# Mutating a nanobody against a DUF6933 domain

The target is a DUF6933 domain-containing protein from Flavobacteriaceae, with this sequence: MTEIFTTKKLEKIIKKKIDSQTIELENIFGKWNASVLFIAKKKYLIFVNAKTFYSVIIPQFSTKDLDKISELFLENFHAQLNFEKISLDFDLLKQNIGELRFRQTDNDKKVTGIINYYISKIDYLKYDYEIFNSMVIREMTKKLNITPFKQLNWKLPNEVMSEIIKTTSV

The starting binder is a nanobody (VHH) of 118 residues: EVQLQASGGGLVQPGGSLRLSCAASGISISKTGMSWYRQAPGKQREVVATIGYRGREIYQDSVEGRFTISRDMAKNTVYLQMNSLKPEDTAVYFCNAEDADGEDDDYWGQGTQVTVSS

The predicted pose of the binder on its target:
């Protein structure tokens, strides 16, 4: 099980998926925060890991995708890791992520601030691109994941994510 | 009705070259993003090259410097020039048109086989 805390924007879209029951989860990645963003009039979901600030974008989301959202997250997370040369076995990733549980916001201003910064950066970057296929989305997401943050001691989100994966996948 | 006709595949030796063509009808490539995808046996389809309607080119890392995507607006045709071909480039290649206005599904052409083998 992986807890995904939603912004108010995303909560409005997936309201029926929101689960109010709290469960303590043990996995190497911990919790995520998620929001919606728009690229070329299409909805995308952005997920940001609370430990690492690592981001994952699910392209072209609609409410009919709700039943397969855990599968979509897992596939896009694994694809993003591979694109960024971070090696992790897919079955091991699937085991650690499990099923997603969407929650109302946890009011984590640190992570929601990062999400808002990332959305603003995407809004700027999208003027450099005309097509938003999976390759372009992976590249734009990488630009987020190589952004240094003071909160990470000036490390990059993909570096911190790689460290977590290496130190726990022995 | 939108139709994309891909052609130009074949068998080549490693280090050889091929040029793929994708003739479009029912849409104008001047207003549409165009991409080349490939699918090797047992693998997922992957994008290898993209050209935006304003002409920006984006390439997968594994083909950058070897493949070139281009357009002929008069013929409404997109090309993929593939140089320095390697066995790992063996796949069925598909052209794809993406709606720039963010409407529904992409359009896909039939594939053309590229085989790189000694």
């Amino acid at each position: 099980m992986t807890e995904i805390f939603t912004t108010k924007k995303l909560e409005k879209i997936i309201k029926k998926k929101i689960d109010s029951q709290t469960i303590e989860l043990e996995n190497i990645f911990g919790k995520w925060n998620a929001s919606v963003l728009f690229i070329a009039k299409k909805k995308y979901l952005i997920f940001v890991n609370a430990k690492t600030f690592y981001s994952v974008i699910i392209p072209q989301f609609s409410t009919k995708d709700l039943d397969k959202i855990s599968e979509l997250f897992l596939e896009n997370f694994h694809a993003q890791l591979n694109f960024e040369k971070i090696s992790l076995d897919f079955d091991l990733l699937k085991q650690n992520i499990g099923e997603l549980r969407f929650r109302q916001t946890d009011n984590d201003k640190k992570v929601t601030g990062i999400i808002n910064y990332y959305i603003s950066k995407i809004d700027y970057l999208k003027y450099d691109y005309e097509i938003f296929n999976s390759m372009v989305i992976r590249e734009m997401t990488k630009k987020l994941n190589i952004t240094p943050f003071k909160q990470l001691n000036w490390k990059l989100p993909n570096e911190v994510m790689s460290e977590i994966i290496k130190t726990t996948s022995v | 009705e939108v139709q994309l006709q891909a052609s130009g595949g074949g068998l080549v030796q490693p280090g050889g070259s091929l040029r793929l063509s994708c003739a479009a009808s029912g849409i104008s490539i001047s207003k549409t993003g165009m991409s080349w995808y490939r699918q090797a046996p047992g693998k997922q389809r992957e994008v290898v090259a993209t050209i935006g309607y304003r002409g920006r080119e984006i390439y997968q890392d594994s083909v950058e410097g070897r493949f070139t995507i281009s357009r002929d607006m008069a013929k409404n045709t997109v090309y993929l020039q593939m140089n320095s071909l390697k066995p790992e480039d063996t796949a069925v290649y598909f052209c794809n048109a993406e709606d720039a206005d963010g409407e529904d599904d992409d359009y896909w052409g039939q594939g053309t086989q590229v085989t790189v083998s000694s």

Residues are numbered sequentially along each chain, without an antibody numbering scheme. The structures and binding changes described here come from a computer model that rates predicted interfaces, and none has been measured.

The site centers on the target loop from Glu130 to Asn133, flanked by helical residues that include Asp128 and Tyr129 on one side and Met135 and Val136 on the other. The nanobody meets it mainly through CDR2. Binder Tyr53 and Arg54 engage target Glu130, Arg56 reaches Asp128 and Tyr129, and Ile58 rests on Tyr129 and Met135. Target Asn133 forms hydrogen bonds with binder Ser35 and Thr50 and lies against framework Val47.

## Gly33Lys

Gly33Lys, in CDR1, is predicted to weaken binding. The glycine only grazes target Ile131, and the mutant has no reliable modelled pose. A long, charged side chain may be hard to fit beside this hydrophobic residue. The mutation is dropped.

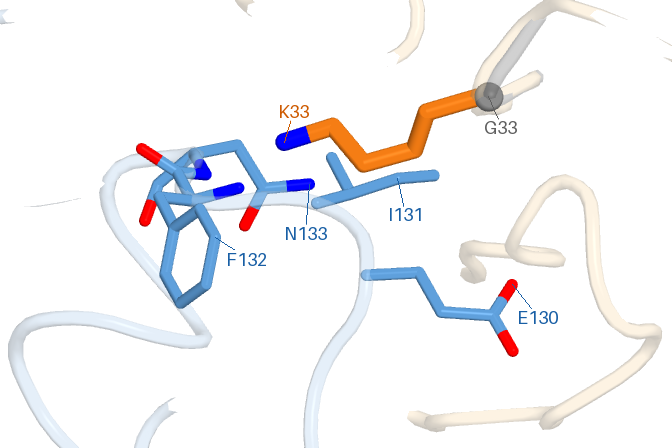
Gly33Lys laid onto the earlier pose near target Glu130 to Asn133, with the old side chain gray, the new one orange and target residues blue. Here and below, any dashes link polar atoms that lie close in one sampled model; the discussion ignores those that don't recur across predictions.

## Thr50Ile

With Thr50Ile, in CDR2, predicted affinity falls. Threonine serves two neighbors, packing against target Ile131 and hydrogen bonding to Asn133. Isoleucine keeps the branched shape but lacks the hydroxyl, which may explain why the model finds no dependable pose.

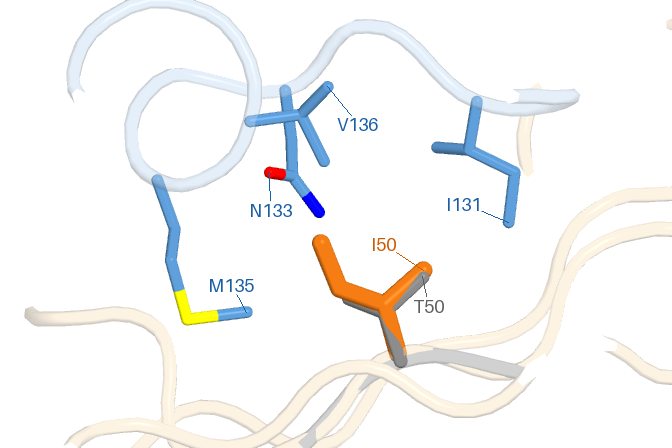
Thr50Ile laid onto the earlier pose, with target Ile131, Asn133, Met135 and Val136.

## Thr50Asn

Thr50Asn comes out behind in the prediction, again without a trustworthy pose. Asparagine can form hydrogen bonds, so polarity alone seems insufficient. Both substitutions suggest that threonine's compact pairing of methyl and hydroxyl suits the space by target Ile131 and Asn133. Thr50 stays.

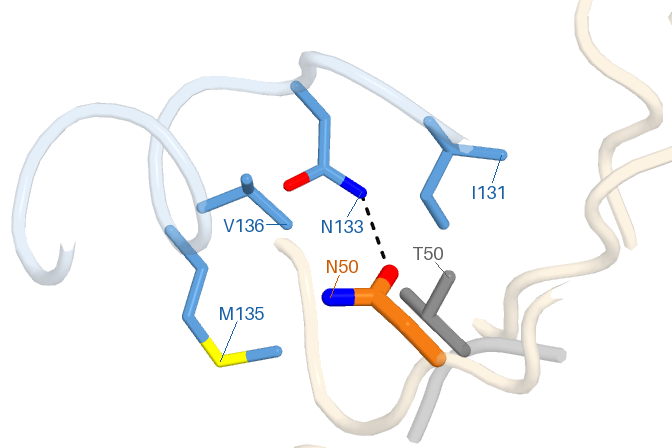
Thr50Asn with target Ile131, Asn133, Met135 and Val136.

## Tyr53Ile/Arg54Trp

The CDR2 mutant Tyr53Ile/Arg54Trp is predicted to bind worse. Both original residues lie against target Glu130 and hydrogen bond to it through their backbones, and Arg54 adds a salt bridge. The hydrophobic replacements cannot pair with that charge, a plausible reason why the pose becomes uncertain, though either could be responsible.

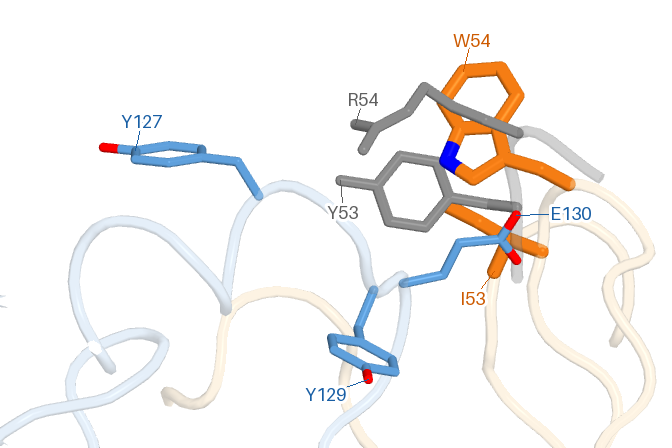
Tyr53Ile/Arg54Trp with target Tyr127, Tyr129 and Glu130.

## Gly33Ser/Arg56Ile/Gly102Ala

Gly33Ser/Arg56Ile/Gly102Ala, spanning all three CDRs, is inferior by the score. The glycines have only marginal contacts, Gly33 with target Ile131 and Gly102 with target Ala40 and Lys42. Isoleucine cannot reproduce the hydrogen bond from Arg56 to the backbone of target Asp128, but with no credible pose the cause remains open.

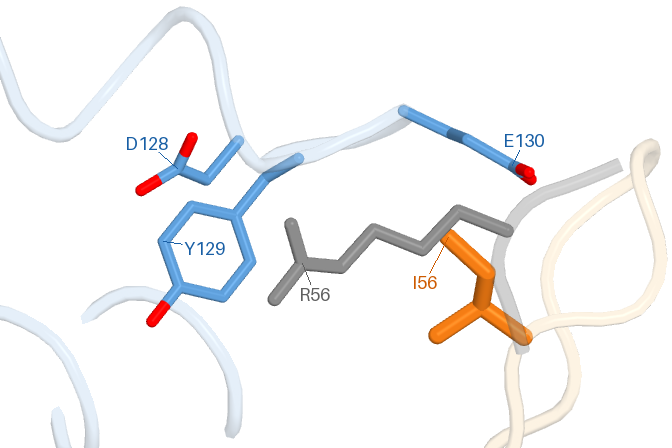
The Arg56Ile mutation with target Asp128, Tyr129 and Glu130.

## Met34Leu/Tyr53Asn/Gly55Lys

Predicted affinity falls for Met34Leu/Tyr53Asn/Gly55Lys. Binder Met34 and Gly55 just brush target Ile131 and Glu130, respectively, while Tyr53 packs against Glu130. The model cannot place this mutant with confidence. Losing the aromatic ring or a flexible CDR2 glycine might outweigh any attraction between the new lysine and the acidic site.

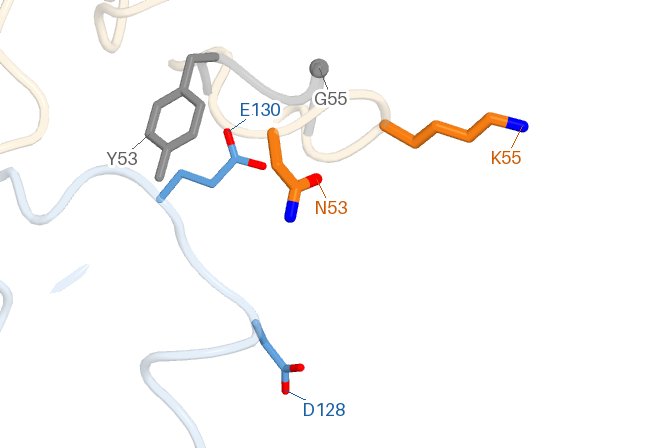
Tyr53Asn and Gly55Lys laid onto the earlier pose, with target Asp128 and Glu130.

## Gly52Tyr/Arg56Tyr

Gly52Tyr/Arg56Tyr is predicted to weaken binding and yields no convincing pose. Gly52 sits at the edge of contact with target Glu130 and Ile131, where a large ring may not fit. The second tyrosine also replaces the arginine that bonds to target Asp128 and leans on Tyr129.

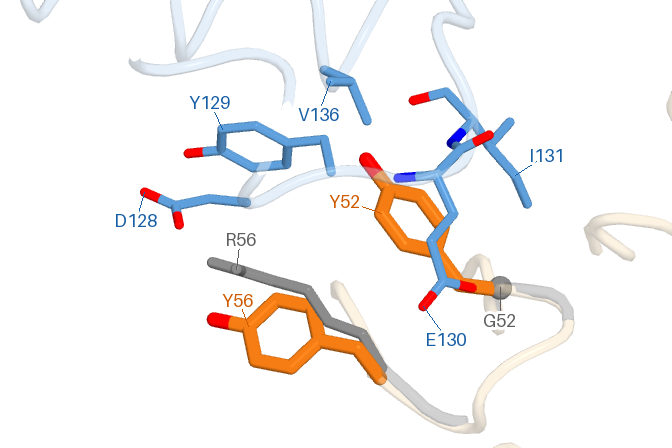
Gly52Tyr/Arg56Tyr laid onto the earlier pose, with target Asp128 to Ile131 and Val136.

## Ile51Tyr/Glu98Met

Ile51Tyr/Glu98Met comes out about level in the prediction. In CDR3, methionine packs against target Ile131 and Asn133, which the glutamate only skimmed. In CDR2, position 51 goes from a faint touch on Ile131 to no consistent contact. The added packing brings no net advantage, and the starting sequence remains the best design so far.

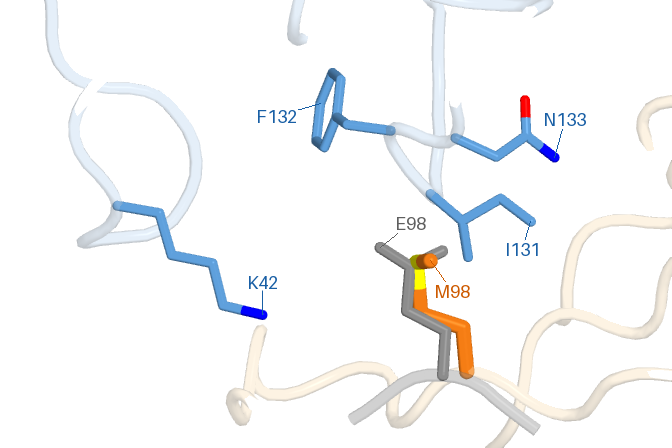
The Glu98Met mutation with target Lys42, Ile131, Phe132 and Asn133.

## Ile51Leu/Tyr53Phe/Arg54Leu

Ile51Leu/Tyr53Phe/Arg54Leu comes out behind in the prediction, with an unresolved pose. The first two mutations are conservative, and Ile51 hardly meets the target. Arg54Leu removes the salt bridge partner of target Glu130, making it a likely contributor, although it is not tested alone.

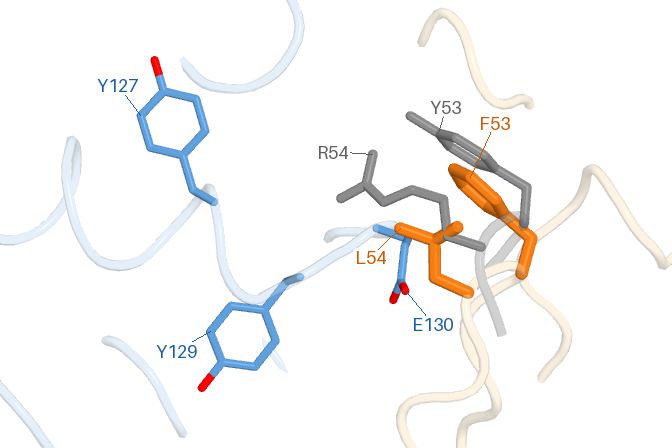
Tyr53Phe and Arg54Leu with target Tyr127, Tyr129 and Glu130.

## Ser35Tyr

Ser35Tyr, in CDR1, is predicted to bind worse. Serine hydrogen bonds to target Asn133, whereas the mutant has no well-defined pose. Tyrosine also has a hydroxyl, but carries it much farther from the backbone, probably too far for this partner.

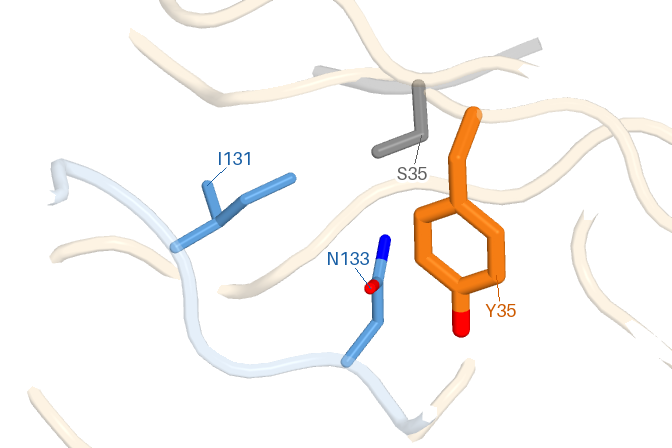
Ser35Tyr with target Ile131 and Asn133.

## Tyr53His

Tyr53His is inferior by the score, and its placement is uncertain. The original hydrogen bond to target Glu130 uses the binder backbone, which histidine retains in principle. The smaller ring may therefore support the packing against Glu130 less well. The starting design is still unchanged.

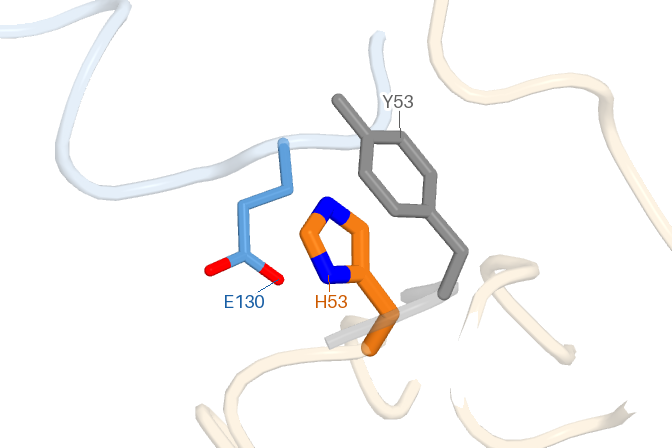
Tyr53His with target Glu130.

## Ile58Leu/Glu98Gln

Ile58Leu/Glu98Gln is predicted to strengthen binding. Leucine keeps the contact with target Tyr129 and trades Met135 for Val136. Glutamine turns a glancing approach into a hydrogen bond with the backbone of target Phe132, plausibly because its amide can donate a hydrogen bond where a charged glutamate cannot.

Elsewhere, binder Arg54 gains a hydrogen bond to the backbone of target Tyr127, and binder Glu103 packs against target Lys41. Neither mutation can be credited alone, and both enter the best design so far.

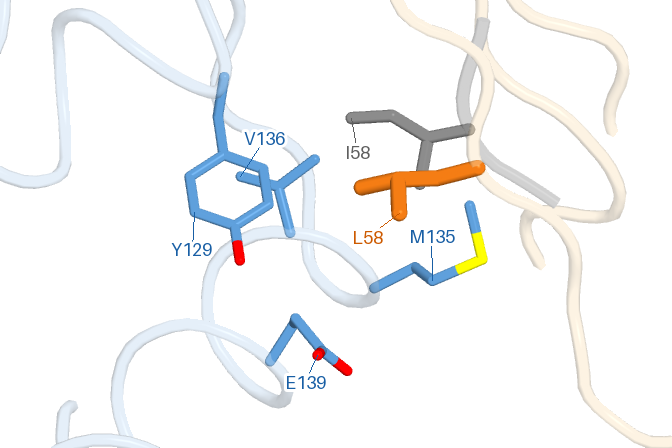
The Ile58Leu mutation with target Tyr129, Met135, Val136 and Glu139.

## Gly52Val/Tyr53Arg

With Gly52Val/Tyr53Arg, predicted affinity falls. Arg53 forms a salt bridge with target Glu130, and binder Arg56 gains one with Glu139, while Val52 only grazes Tyr129. However, binder positions 53 and 54 lose their backbone hydrogen bonds to Glu130, Gln98 loses its bond to Phe132, and Val47 leaves Asn133. The new charge pairs apparently do not compensate, and the mutant is set aside.

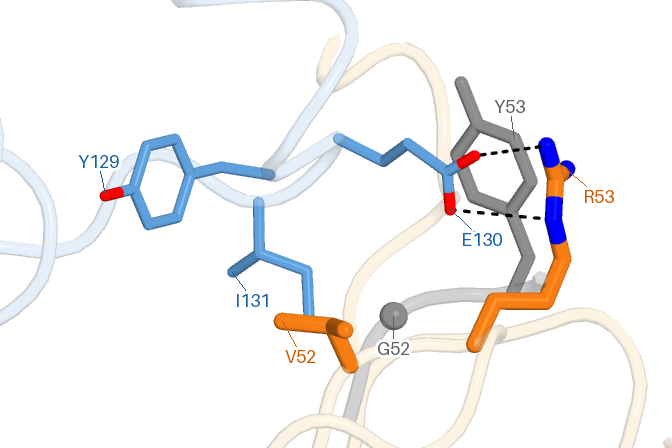
Gly52Val/Tyr53Arg with target Tyr129, Glu130 and Ile131.

## Gly52Ala

Gly52Ala comes out behind in the prediction. Alanine packs against target Glu130, which glycine scarcely reached, so the contacts do not explain the result. Even a methyl group may strain CDR2 in this pose, and the glycine is retained.

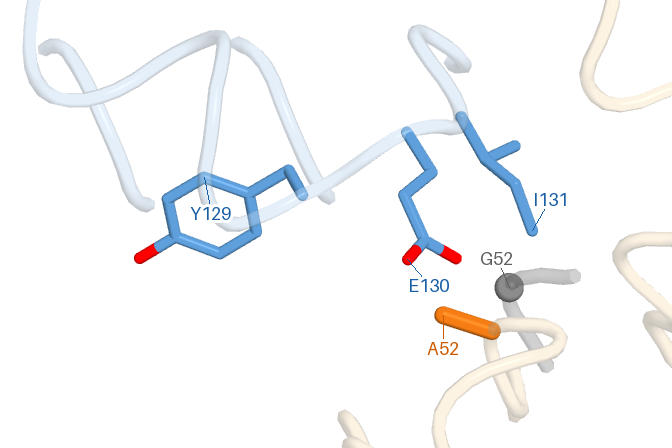
Gly52Ala with target Tyr129, Glu130 and Ile131.

## Asp106Ser

Asp106Ser, in CDR3, leaves predicted affinity essentially unchanged. The aspartate makes only a slight approach to target Lys42, and serine has no lasting contact. Binder Leu58 gains packing against target Glu139 while Gln98 loses its bond to Phe132. Position 106 appears peripheral, and the mutation is not kept.

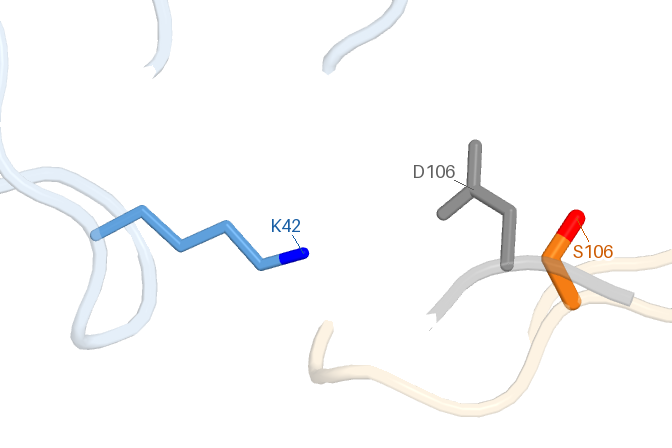
Asp106Ser with target Lys42.

## Gly52Ala/Arg56Glu/Asp104Tyr

Gly52Ala/Arg56Glu/Asp104Tyr comes out far ahead in the prediction. The pose shifts, and Ala52 now packs against target Tyr129. Glu56 gives up arginine's contacts with target Asp128, but hydrogen bonds to Tyr129, still packs on it, and forms a salt bridge with Lys143, despite the like charge of nearby Glu139. In CDR3, Asp104 only skirted target Lys42, whereas Tyr104 lies against target Ala40, Glu130 and Phe132 and hydrogen bonds to Glu130. A ring tipped with a hydroxyl suits this mixed surface.

The backbones also pair up, binder Gly33 with target Glu130 and binder Tyr53 with Asp128, while binder Thr32 bonds to the Glu130 backbone. Lost in exchange are the packing of binder Val47 on Asn133 and Thr50 on Ile131, and the backbone bond from Tyr53 to Glu130.

Since Gly52Ala alone scored worse, the gain presumably depends on one or both of its companions. All three mutations are carried into the best design so far.

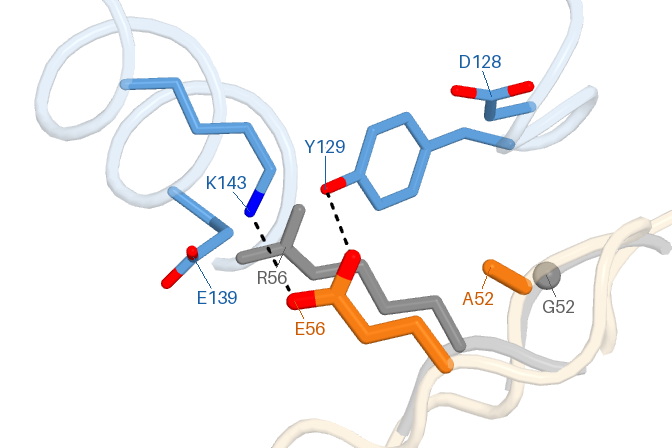
Gly52Ala and Arg56Glu with target Asp128, Tyr129, Glu139 and Lys143, the old binder laid onto the new pose.

## Tyr53Arg

Tyr53Arg is predicted to bind better, and it is kept. Like the tyrosine, arginine pairs its backbone with target Asp128 and Tyr129 and packs against Glu130. It trades packing on Tyr129 for packing on Tyr127 and adds a hydrogen bond to the Tyr127 backbone, a task suited to its long reach. Binder Gly33 also gains a backbone bond with target Tyr129.

The same mutation fared worse alongside Val52 in the earlier pose, so its value seems to depend on its surroundings.

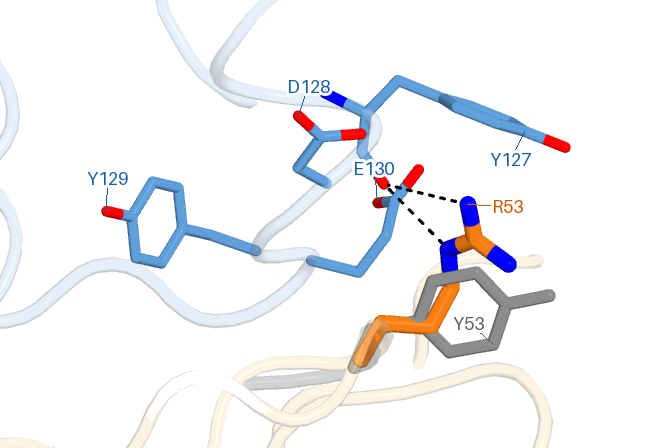
Tyr53Arg with target Tyr127, Asp128, Tyr129 and Glu130.

## The final design

The best design overall carries Gly52Ala/Tyr53Arg/Arg56Glu/Ile58Leu/Glu98Gln/Asp104Tyr. It is far superior to the start by the score, and its interface is modelled with confidence.

Its sequence is: EVQLQASGGGLVQPGGSLRLSCAASGISISKTGMSWYRQAPGKQREVVATIARRGEELYQDSVEGRFTISRDMAKNTVYLQMNSLKPEDTAVYFCNAQDADGEYDDYWGQGTQVTVSS

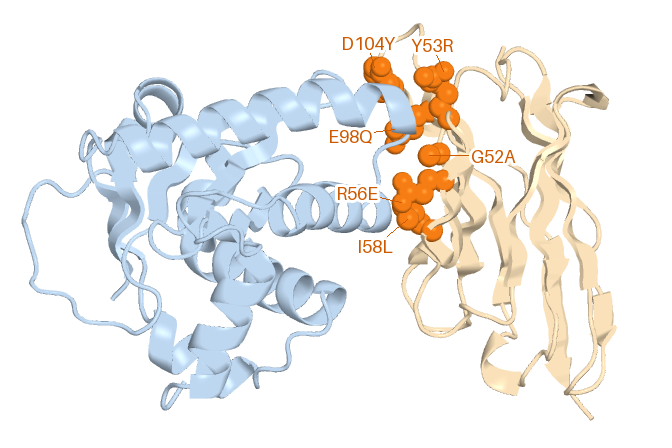
The final complex, with the target pale blue, the binder pale orange and the side chains that differ from the start as orange spheres.

## What the target wants from a binder

The predictions favor a binder that pairs its backbone with target Asp128 to Glu130, here through Gly33, Arg53 and Arg54. Around that pairing, they favor arginine at 53 to reach target Tyr127, arginine at 54 for a salt bridge that now goes to Asp128, and glutamate at 56 for Tyr129 and Lys143. Alanine at 52 fits against Tyr129, but is favored only in combination.

Target Asn133 is best served by the short hydroxyl side chains of binder Ser35 and Thr50, while aliphatic Val47 and Leu58 cover the helix around target Met135. In CDR3, the favored design has an amide at 98 for the target Phe132 backbone and a tyrosine at 104 spanning target Ala40, Glu130 and Phe132. Binder Glu103 and framework Asp61 add salt bridges to target Lys41 and Lys85, respectively.

The predictions argue against bulky side chains at binder positions 33 and 35 and against replacing Thr50. With less certainty, because those mutations came in groups, they also disfavor anything larger than alanine at 52 and hydrophobic replacements at 54 and 56. Extra packing or a new salt bridge does not by itself ensure better predicted binding, particularly when backbone hydrogen bonds are lost in return.